Designing a minibinder against a cyanobacterial YlxR domain

The target is a YlxR domain-containing protein from Cyanophyceae, possibly just one domain of it. Its site comprises the N-terminal segment and a set of strands, loops and helices rich in arginine and lysine.

Target sequence: MKTNYRRCLSCRRIAPKSEFLRIIRVHPSKTIQLDQGMGRSAYVCPCASCLKTAQHKNRLGRALKVKIPDDIYDQLWERVKNVS

Starting binder, 94 residues: NFLFEIAKYYIEKLFKKYGLPEKLEKLEDFMKEFFSPETISEEDTPDMLFFQAPDPFQEVVNKSGLSEKDKEKIFENLRKIVRIVYEEWKKLHQ

The predicted pose of the binder on its target:
Amino acid sequence: MKTNYRRCLSCRRIAPKSEFLRIIRVHPSKTIQLDQGMGRSAYVCPCASCLKTAQHKNRLGRALKVKIPDDIYDQLWERVKNVS
Amino acid sequence: NFLFEIAKYYIEKLFKKYGLPEKLEKLEDFMKEFFSPETISEEDTPDMLFFQAPDPFQEVVNKSGLSEKDKEKIFENLRKIVRIVYEEWKKLHQ
Repeated sequence: MKTNYRRCLSCRRIAPKSEFLRIIRVHPSKTIQLDQGMGRSAYVCPCASCLKTAQHKNRLGRALKVKIPDDIYDQLWERVKNVS
Repeated sequence: NFLFEIAKYYIEKLFKKYGLPEKLEKLEDFMKEFFSPETISEEDTPDMLFFQAPDPFQEVVNKSGLSEKDKEKIFENLRKIVRIVYEEWKKLHQ
């Protein structure tokens, strides 16, 4: 298995981790941040459909076992808007 | 907790096999949290759980000087270990 490959939380596509938005629950603080940090992580394709799926019914929060702050979703949507 | 002890046992043997540090101190607190009965849920699959864990282990493995082939073998074995832990969790919750 390639060590740099991850799987999208939403569509399950496997690809190099650089192709995804990365959301980290930083260990041990459990603070949620994007891009950098060490801890439990989730990966989502940078597209509206995958981000909607990750947000729907709190899937991202359930995957990371923590409440996701609204400002994190605001940042994620800004990333998806700017990919075009 | 029982799931953490299973994970620690297999991960320590795996790291020793590849000449990595026997002490997993910087990973131990993460492993205790990640491999706990409260952290795993019925919505998880072994692979979903695995893909949430690799980055802390990859940091240690990347500093090792091992070949890319050996690093890939370590990660494939970590995937199997997560499956073992998930199956034990599943037995506890049936």

Every structure and effect described here came from a computer model, not from measurement. The binder initially met the site through helices 2, 3 and 4 and the loop before helix 3. A script chose the mutations, and each variant was compared with the parent, the best design up to that point. Mutations always refer to the binder.

1. M48N and Q52E altered helix 3. M48 had grazed target R7 and R12, while Q52 hydrogen-bonded to target R40 and the backbones of target S41 and A63. With both in place, the binder was predicted to fall far short of the parent. No reliable pose emerged. Glutamate cannot donate a side-chain hydrogen bond as glutamine does, which may have mattered even on this basic surface.

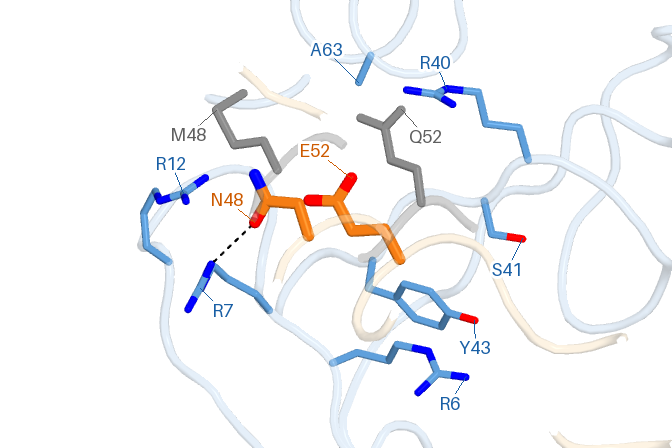
Q52E and M48N near target R7, R40, S41 and A63, with old side chains gray, new ones orange and target residues blue. Here and below, any dashes link polar atoms that lie close in one sampled model; some don't hold up in repeat predictions, and the text doesn't count them.

2. E43P replaced a loop residue salt-bridged to target R62, and F50Y a ring resting on target M1. When these were introduced, predicted binding weakened sharply, and the model could not place the binder confidently. Proline removes the charge and constrains the loop, so it is a plausible cause, though the tyrosine was not tested separately.

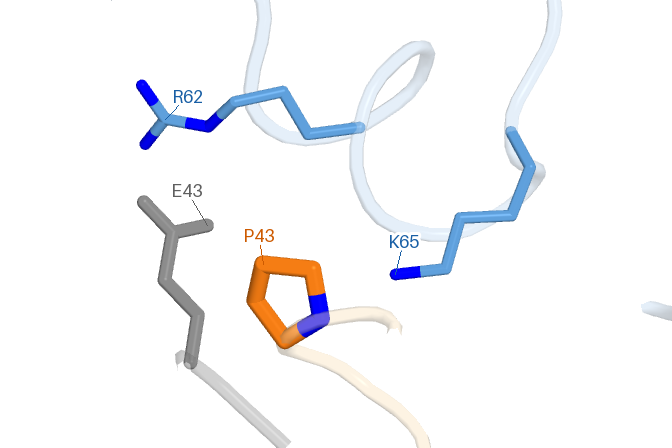
E43P overlaid on the parent's pose, with target R62 and K65.

3. T39S changed a loop residue that brushed target R40 and K65, and Q58E an amide hydrogen-bonded to target T3 and R6. The prediction for this pair was a large gain. E58 formed salt bridges with target R6 and K17, and binder S39 made a backbone hydrogen bond to target R40. Although two salt bridges elsewhere disappeared, an acid between two bases probably helped, as may the new loop contact. This variant became the parent.

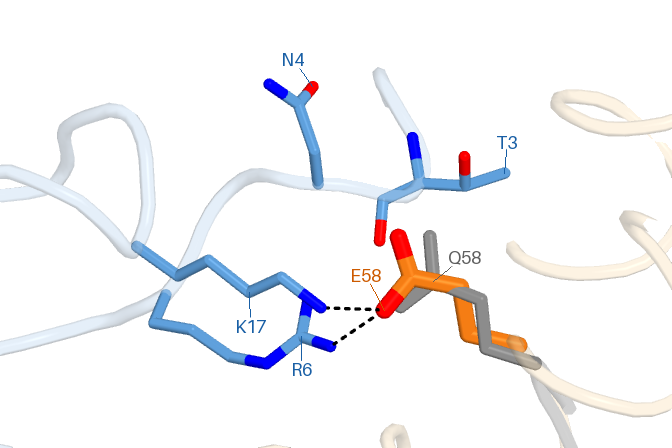
Q58E with target T3, N4, R6 and K17.

4. L49R, Q52G and R79M came together. L49 and R79 had only skimmed target R40 and M1, respectively, whereas Q52 lay against target R40, S41 and A63. So mutated, the binder was expected to do far worse than the parent, and its pose was uncertain. Glycine removes a well-connected side chain and destabilizes helices, while the new arginine could have repelled target R40.

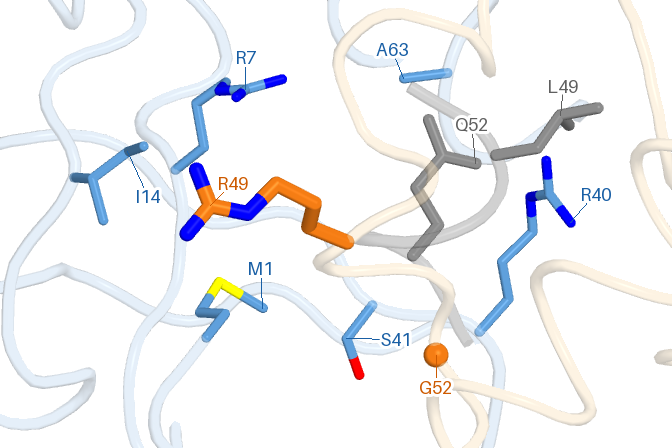
Q52G and L49R near target R7, R40, S41 and A63.

5. E43R, E72K and R79Q changed the partners of target R62, of target M1 and K2, and, marginally, of target M1. Once they were introduced, modelled binding weakened greatly, with no dependable pose. Two acids beside basic target residues had become bases, making electrostatic repulsion a likely explanation.

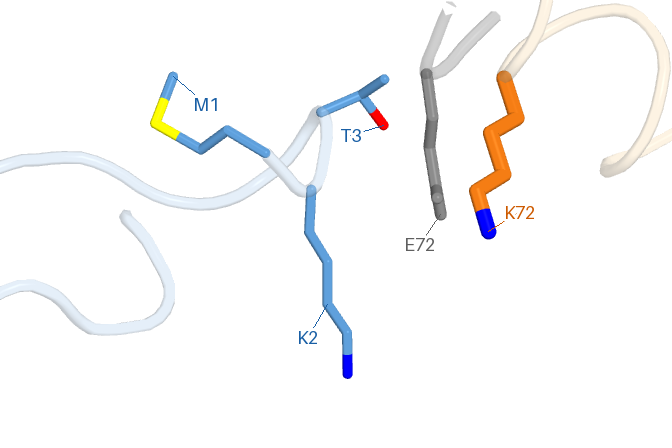
E72K with target M1, K2 and T3.

6. F30Y, F34Q and E43W were combined. F30 had lain against target H27, G39 and R40, F34 against target R40, and E43 against target R62. The computed result was a large loss, without a trustworthy complex. Aromatic rings can stack on arginine, so losing F34 may have hurt, as may losing the acid at 43.

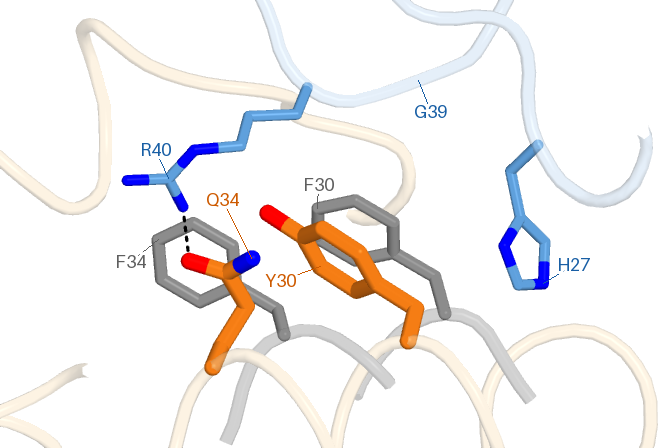
F30Y and F34Q with target H27, G39 and R40.

7. D55E lengthened an acid that paired with target R6 and R22 and hydrogen-bonded to target S41 and Y43. E58L replaced the partner of target R6 and K17, and F75L a ring on target T3. With all three, the binder was predicted to underperform the parent. E55 bridged target R6 and K17 but lost the R22 salt bridge and S41 hydrogen bond. L58 hardly reached the target, while L75 touched target M1 and T3. The thinner polar network probably accounted for the decline.

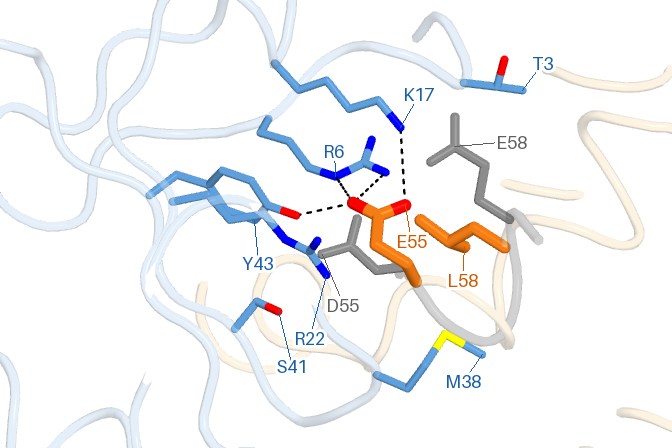
D55E and E58L near target R6, K17, R22, S41 and Y43.

8. S41G changed a binder loop residue in slight contact with target K65, and E72K again replaced the acid beside target M1 and K2. When both were introduced, expected binding dropped steeply, and no convincing pose was found. The shared outcome with variant 5 cast suspicion on lysine at 72, although glycine could also have loosened the loop.

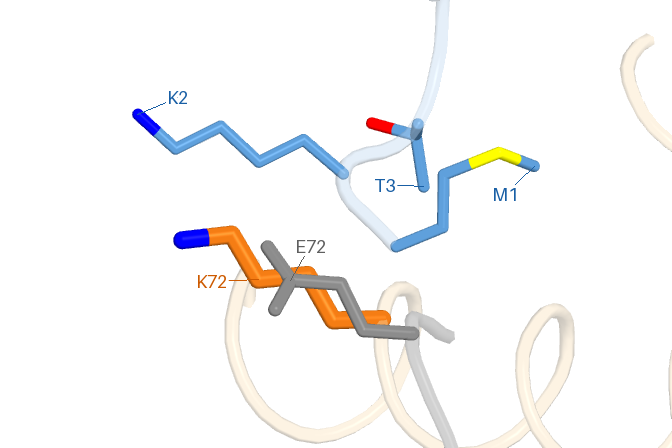
E72K beside target M1, K2 and T3.

9. D29S, F30T and E58W replaced a hydrogen-bond partner of target H27, the ring on target H27, G39 and R40, and the acid between target R6 and K17. The prediction was a large loss. S29 only brushed target H27, T30 touched target M38 instead of the old partners, and W58 lay on target R6 without salt bridges. New salt bridges from binder D44 and D55 apparently could not compensate for the missing ring and charge.

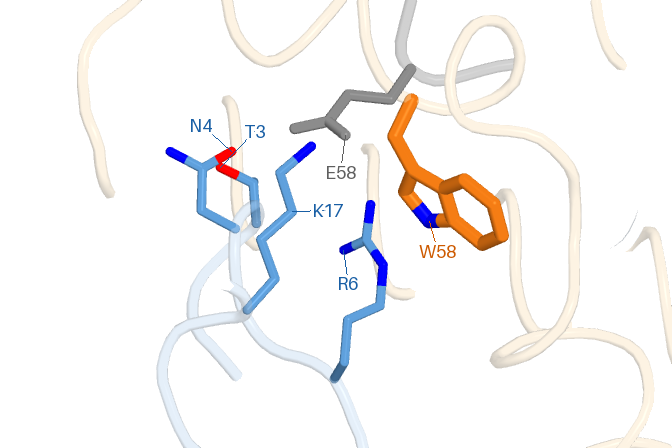
E58W with target T3, N4, R6 and K17.

10. F30K and F75Q exchanged two rings, one on target H27, G39 and R40 and one on target T3, for polar side chains. Carrying these, the binder was predicted to trail the parent by far. Its placement was unreliable. Both mutations removed hydrophobic surface, and the lysine may also have been repelled by target R40.

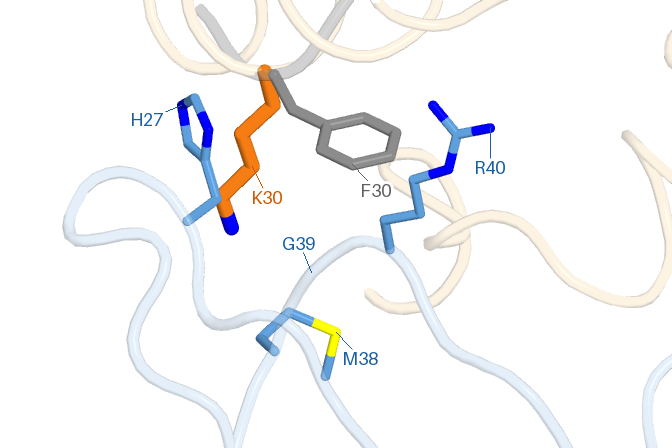
F30K overlaid on the parent's pose, with target H27, M38, G39 and R40.

11. F30L and F50M kept hydrophobic side chains at the contacts with target H27, G39 and R40 and with target M1, respectively. On their introduction, computed binding weakened greatly, and the model settled on no clear pose. Hydrophobicity alone therefore seemed insufficient, with a flat ring perhaps needed at one or both positions.

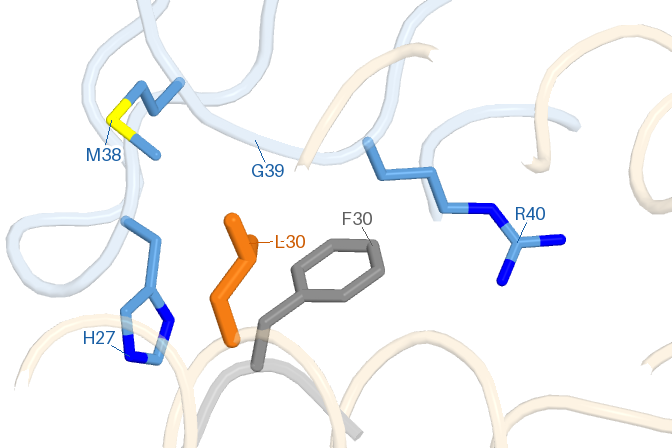
F30L with target H27, M38, G39 and R40.

12. D44Y replaced the salt-bridge partner of target K65, and D55Q the acid contacting target R6, R22, S41 and Y43. The modelled outcome was a large loss, and the pose shifted. Y44 lay against target R40 and A63 and hydrogen-bonded to the target S41 backbone, while Q55 made only a hydrogen bond to target R22. Neutral contacts were apparently poor substitutes for the salt bridges.

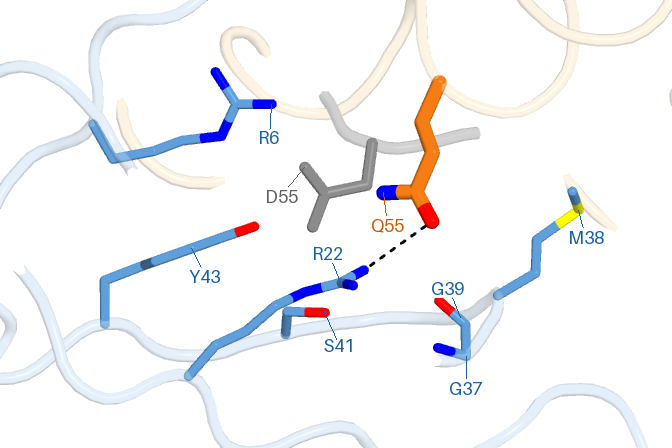
D55Q near target R6, R22, S41 and Y43.

13. F50L, D55Y and P56Q all fell in helix 3, where F50 had touched target M1, D55 had paired with target R6 and R22, and P56 had rested on target M38. With these in place, the binder was expected to perform far below the parent. No credible pose remained. A bulky, neutral tyrosine would seem ill suited to the aspartate's basic surroundings, though the other mutations may have contributed.

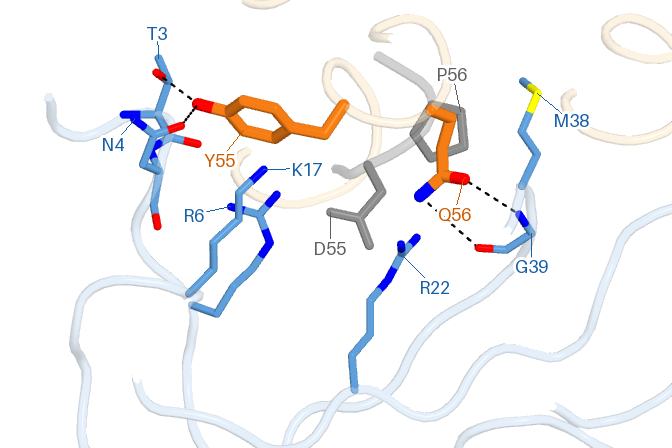
D55Y and P56Q near target R6, K17, R22 and M38.

14. F34L, D55H and N62S changed the ring on target R40, the acid at target R6 and R22, and a residue grazing target T3. When they were introduced, predicted binding fell sharply, leaving the pose unresolved. Of the four replacements for D55, only glutamate had accompanied a milder loss, suggesting that negative charge mattered there, although none was tested alone.

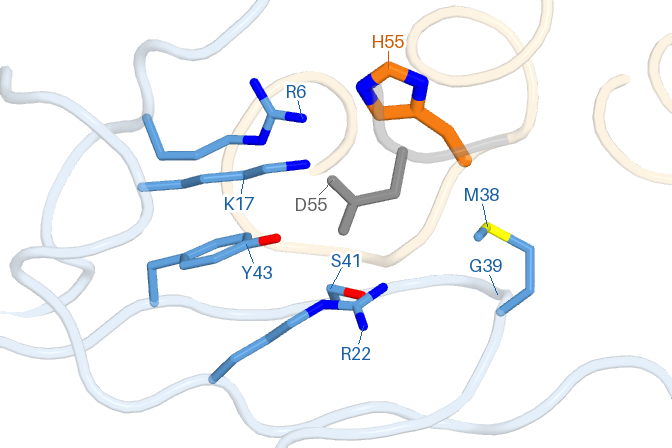
D55H overlaid on the parent's pose, near target R6, K17, R22, S41 and Y43.

15. S39G and I40F altered the binder's loop, where S39 had bonded through its backbone to target R40 and I40 had skimmed target K65. F51N replaced a ring lying on target M1, R6 and R7. The prediction was a loss. Both loop contacts persisted, and N51 touched target R6 and hydrogen-bonded to the target R7 backbone, but no longer reached target M1. The smaller side chain probably covered this patch less well.

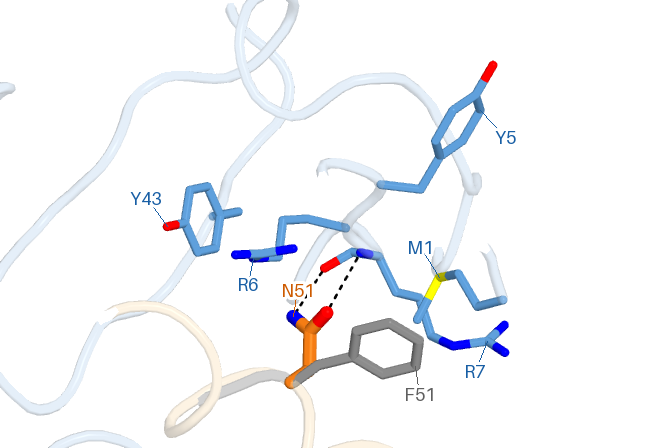
F51N with target M1, Y5, R6, R7 and Y43.

16. D29S, E43D and P54T changed residues that had contacted target H27, R62 and R6, respectively. With these in place, the binder was predicted to outperform the parent. All three kept their partners: S29 hydrogen-bonded to target H27, D43 retained the salt bridge, and T54 lay on target R6. Binder M48 also settled against target R7 and L9, and D55 regained its salt bridge with target K17. Removing a helix proline might have eased these adjustments, but no mutation could be credited individually. This variant became the parent.

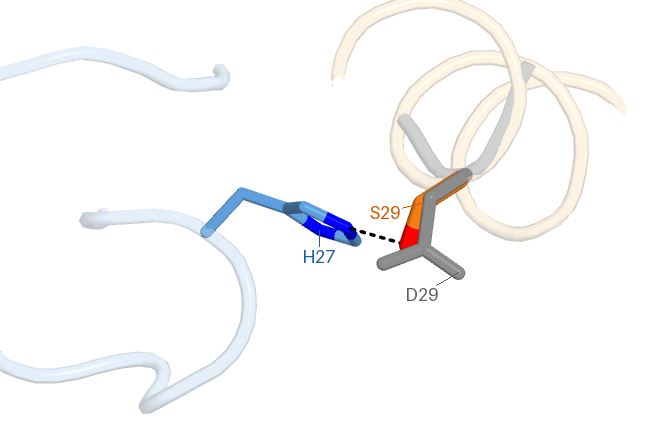
D29S with target H27.

17. F30L, E72M and F75W were tried together. F30 had contacted target H27, G39 and R40, E72 target M1 and K2, and F75 target M1 and T3. Once these were introduced, expected binding weakened greatly, with no reliable placement. Every replacement of F30 or E72 had now accompanied a large loss, consistent with a preference for phenylalanine and an acid, respectively.

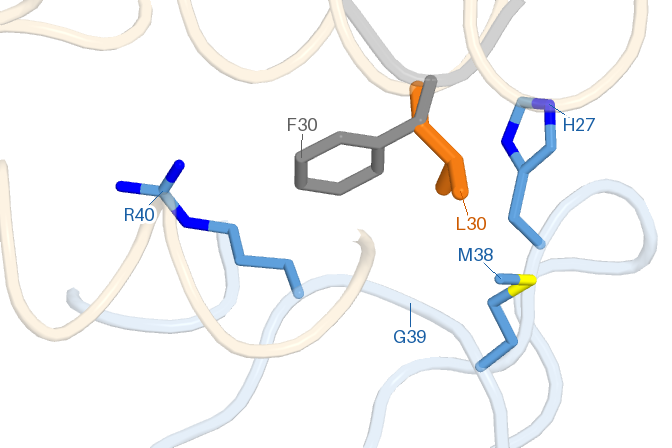
F30L beside target H27, M38, G39 and R40.

18. S29D restored aspartate at the hydrogen bonds to target H27, F51N replaced the ring on target M1, R6 and R7, and T54K changed a neighbor of target R6. The computed verdict was a loss. D29 kept the hydrogen bonds, but N51 made only glancing contacts. K54 bonded to the backbones of target T3 and Y5 while bringing positive charge close to target R6. Repulsion and reduced packing probably outweighed those new bonds.

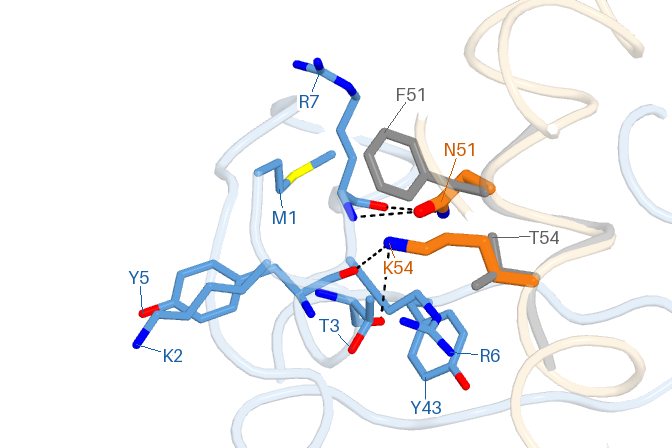
F51N and T54K near target M1, T3, Y5, R6 and R7.

Variant 16 was the best design overall, carrying T39S and Q58E from variant 3 along with D29S, E43D and P54T. It was predicted to bind far better than the starting design, with a confidently modelled interface.

Final binder: NFLFEIAKYYIEKLFKKYGLPEKLEKLESFMKEFFSPESISEDDTPDMLFFQATDPFEEVVNKSGLSEKDKEKIFENLRKIVRIVYEEWKKLHQ

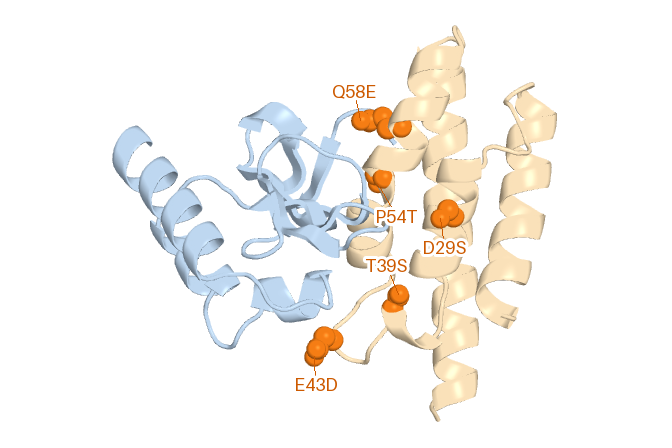
The final complex, with the target pale blue, the binder pale orange and side chains that differ from the start shown as orange spheres.

The predictions favored acids facing this target's basic residues, though every preference was inferred from combined mutations. At the center, binder D55 and E58 shared target R6 and K17, with D55 also engaging target R22, S41 and Y43. Around them, binder E33 paired with target R25 and K30, D43 with R62, D44 with K65 and D47 with R7, while E72 lay beside target K2. Glutamine was favored at binder position 52, where it hydrogen-bonded to target R40 and the target S41 backbone.

The predictions also favored keeping the binder's phenylalanines: F30 and F34 on target R40, and F50, F51 and F75 around the target's N-terminal segment. Binder position 29 could hydrogen-bond to target H27 as either serine or aspartate, and position 54 accommodated threonine. The changes to avoid, on this computed evidence, were positive charge at binder positions 43, 54 and 72, neutral replacements for the acids at 55 and 58, substitution of Q52, and smaller or polar side chains in place of the rings.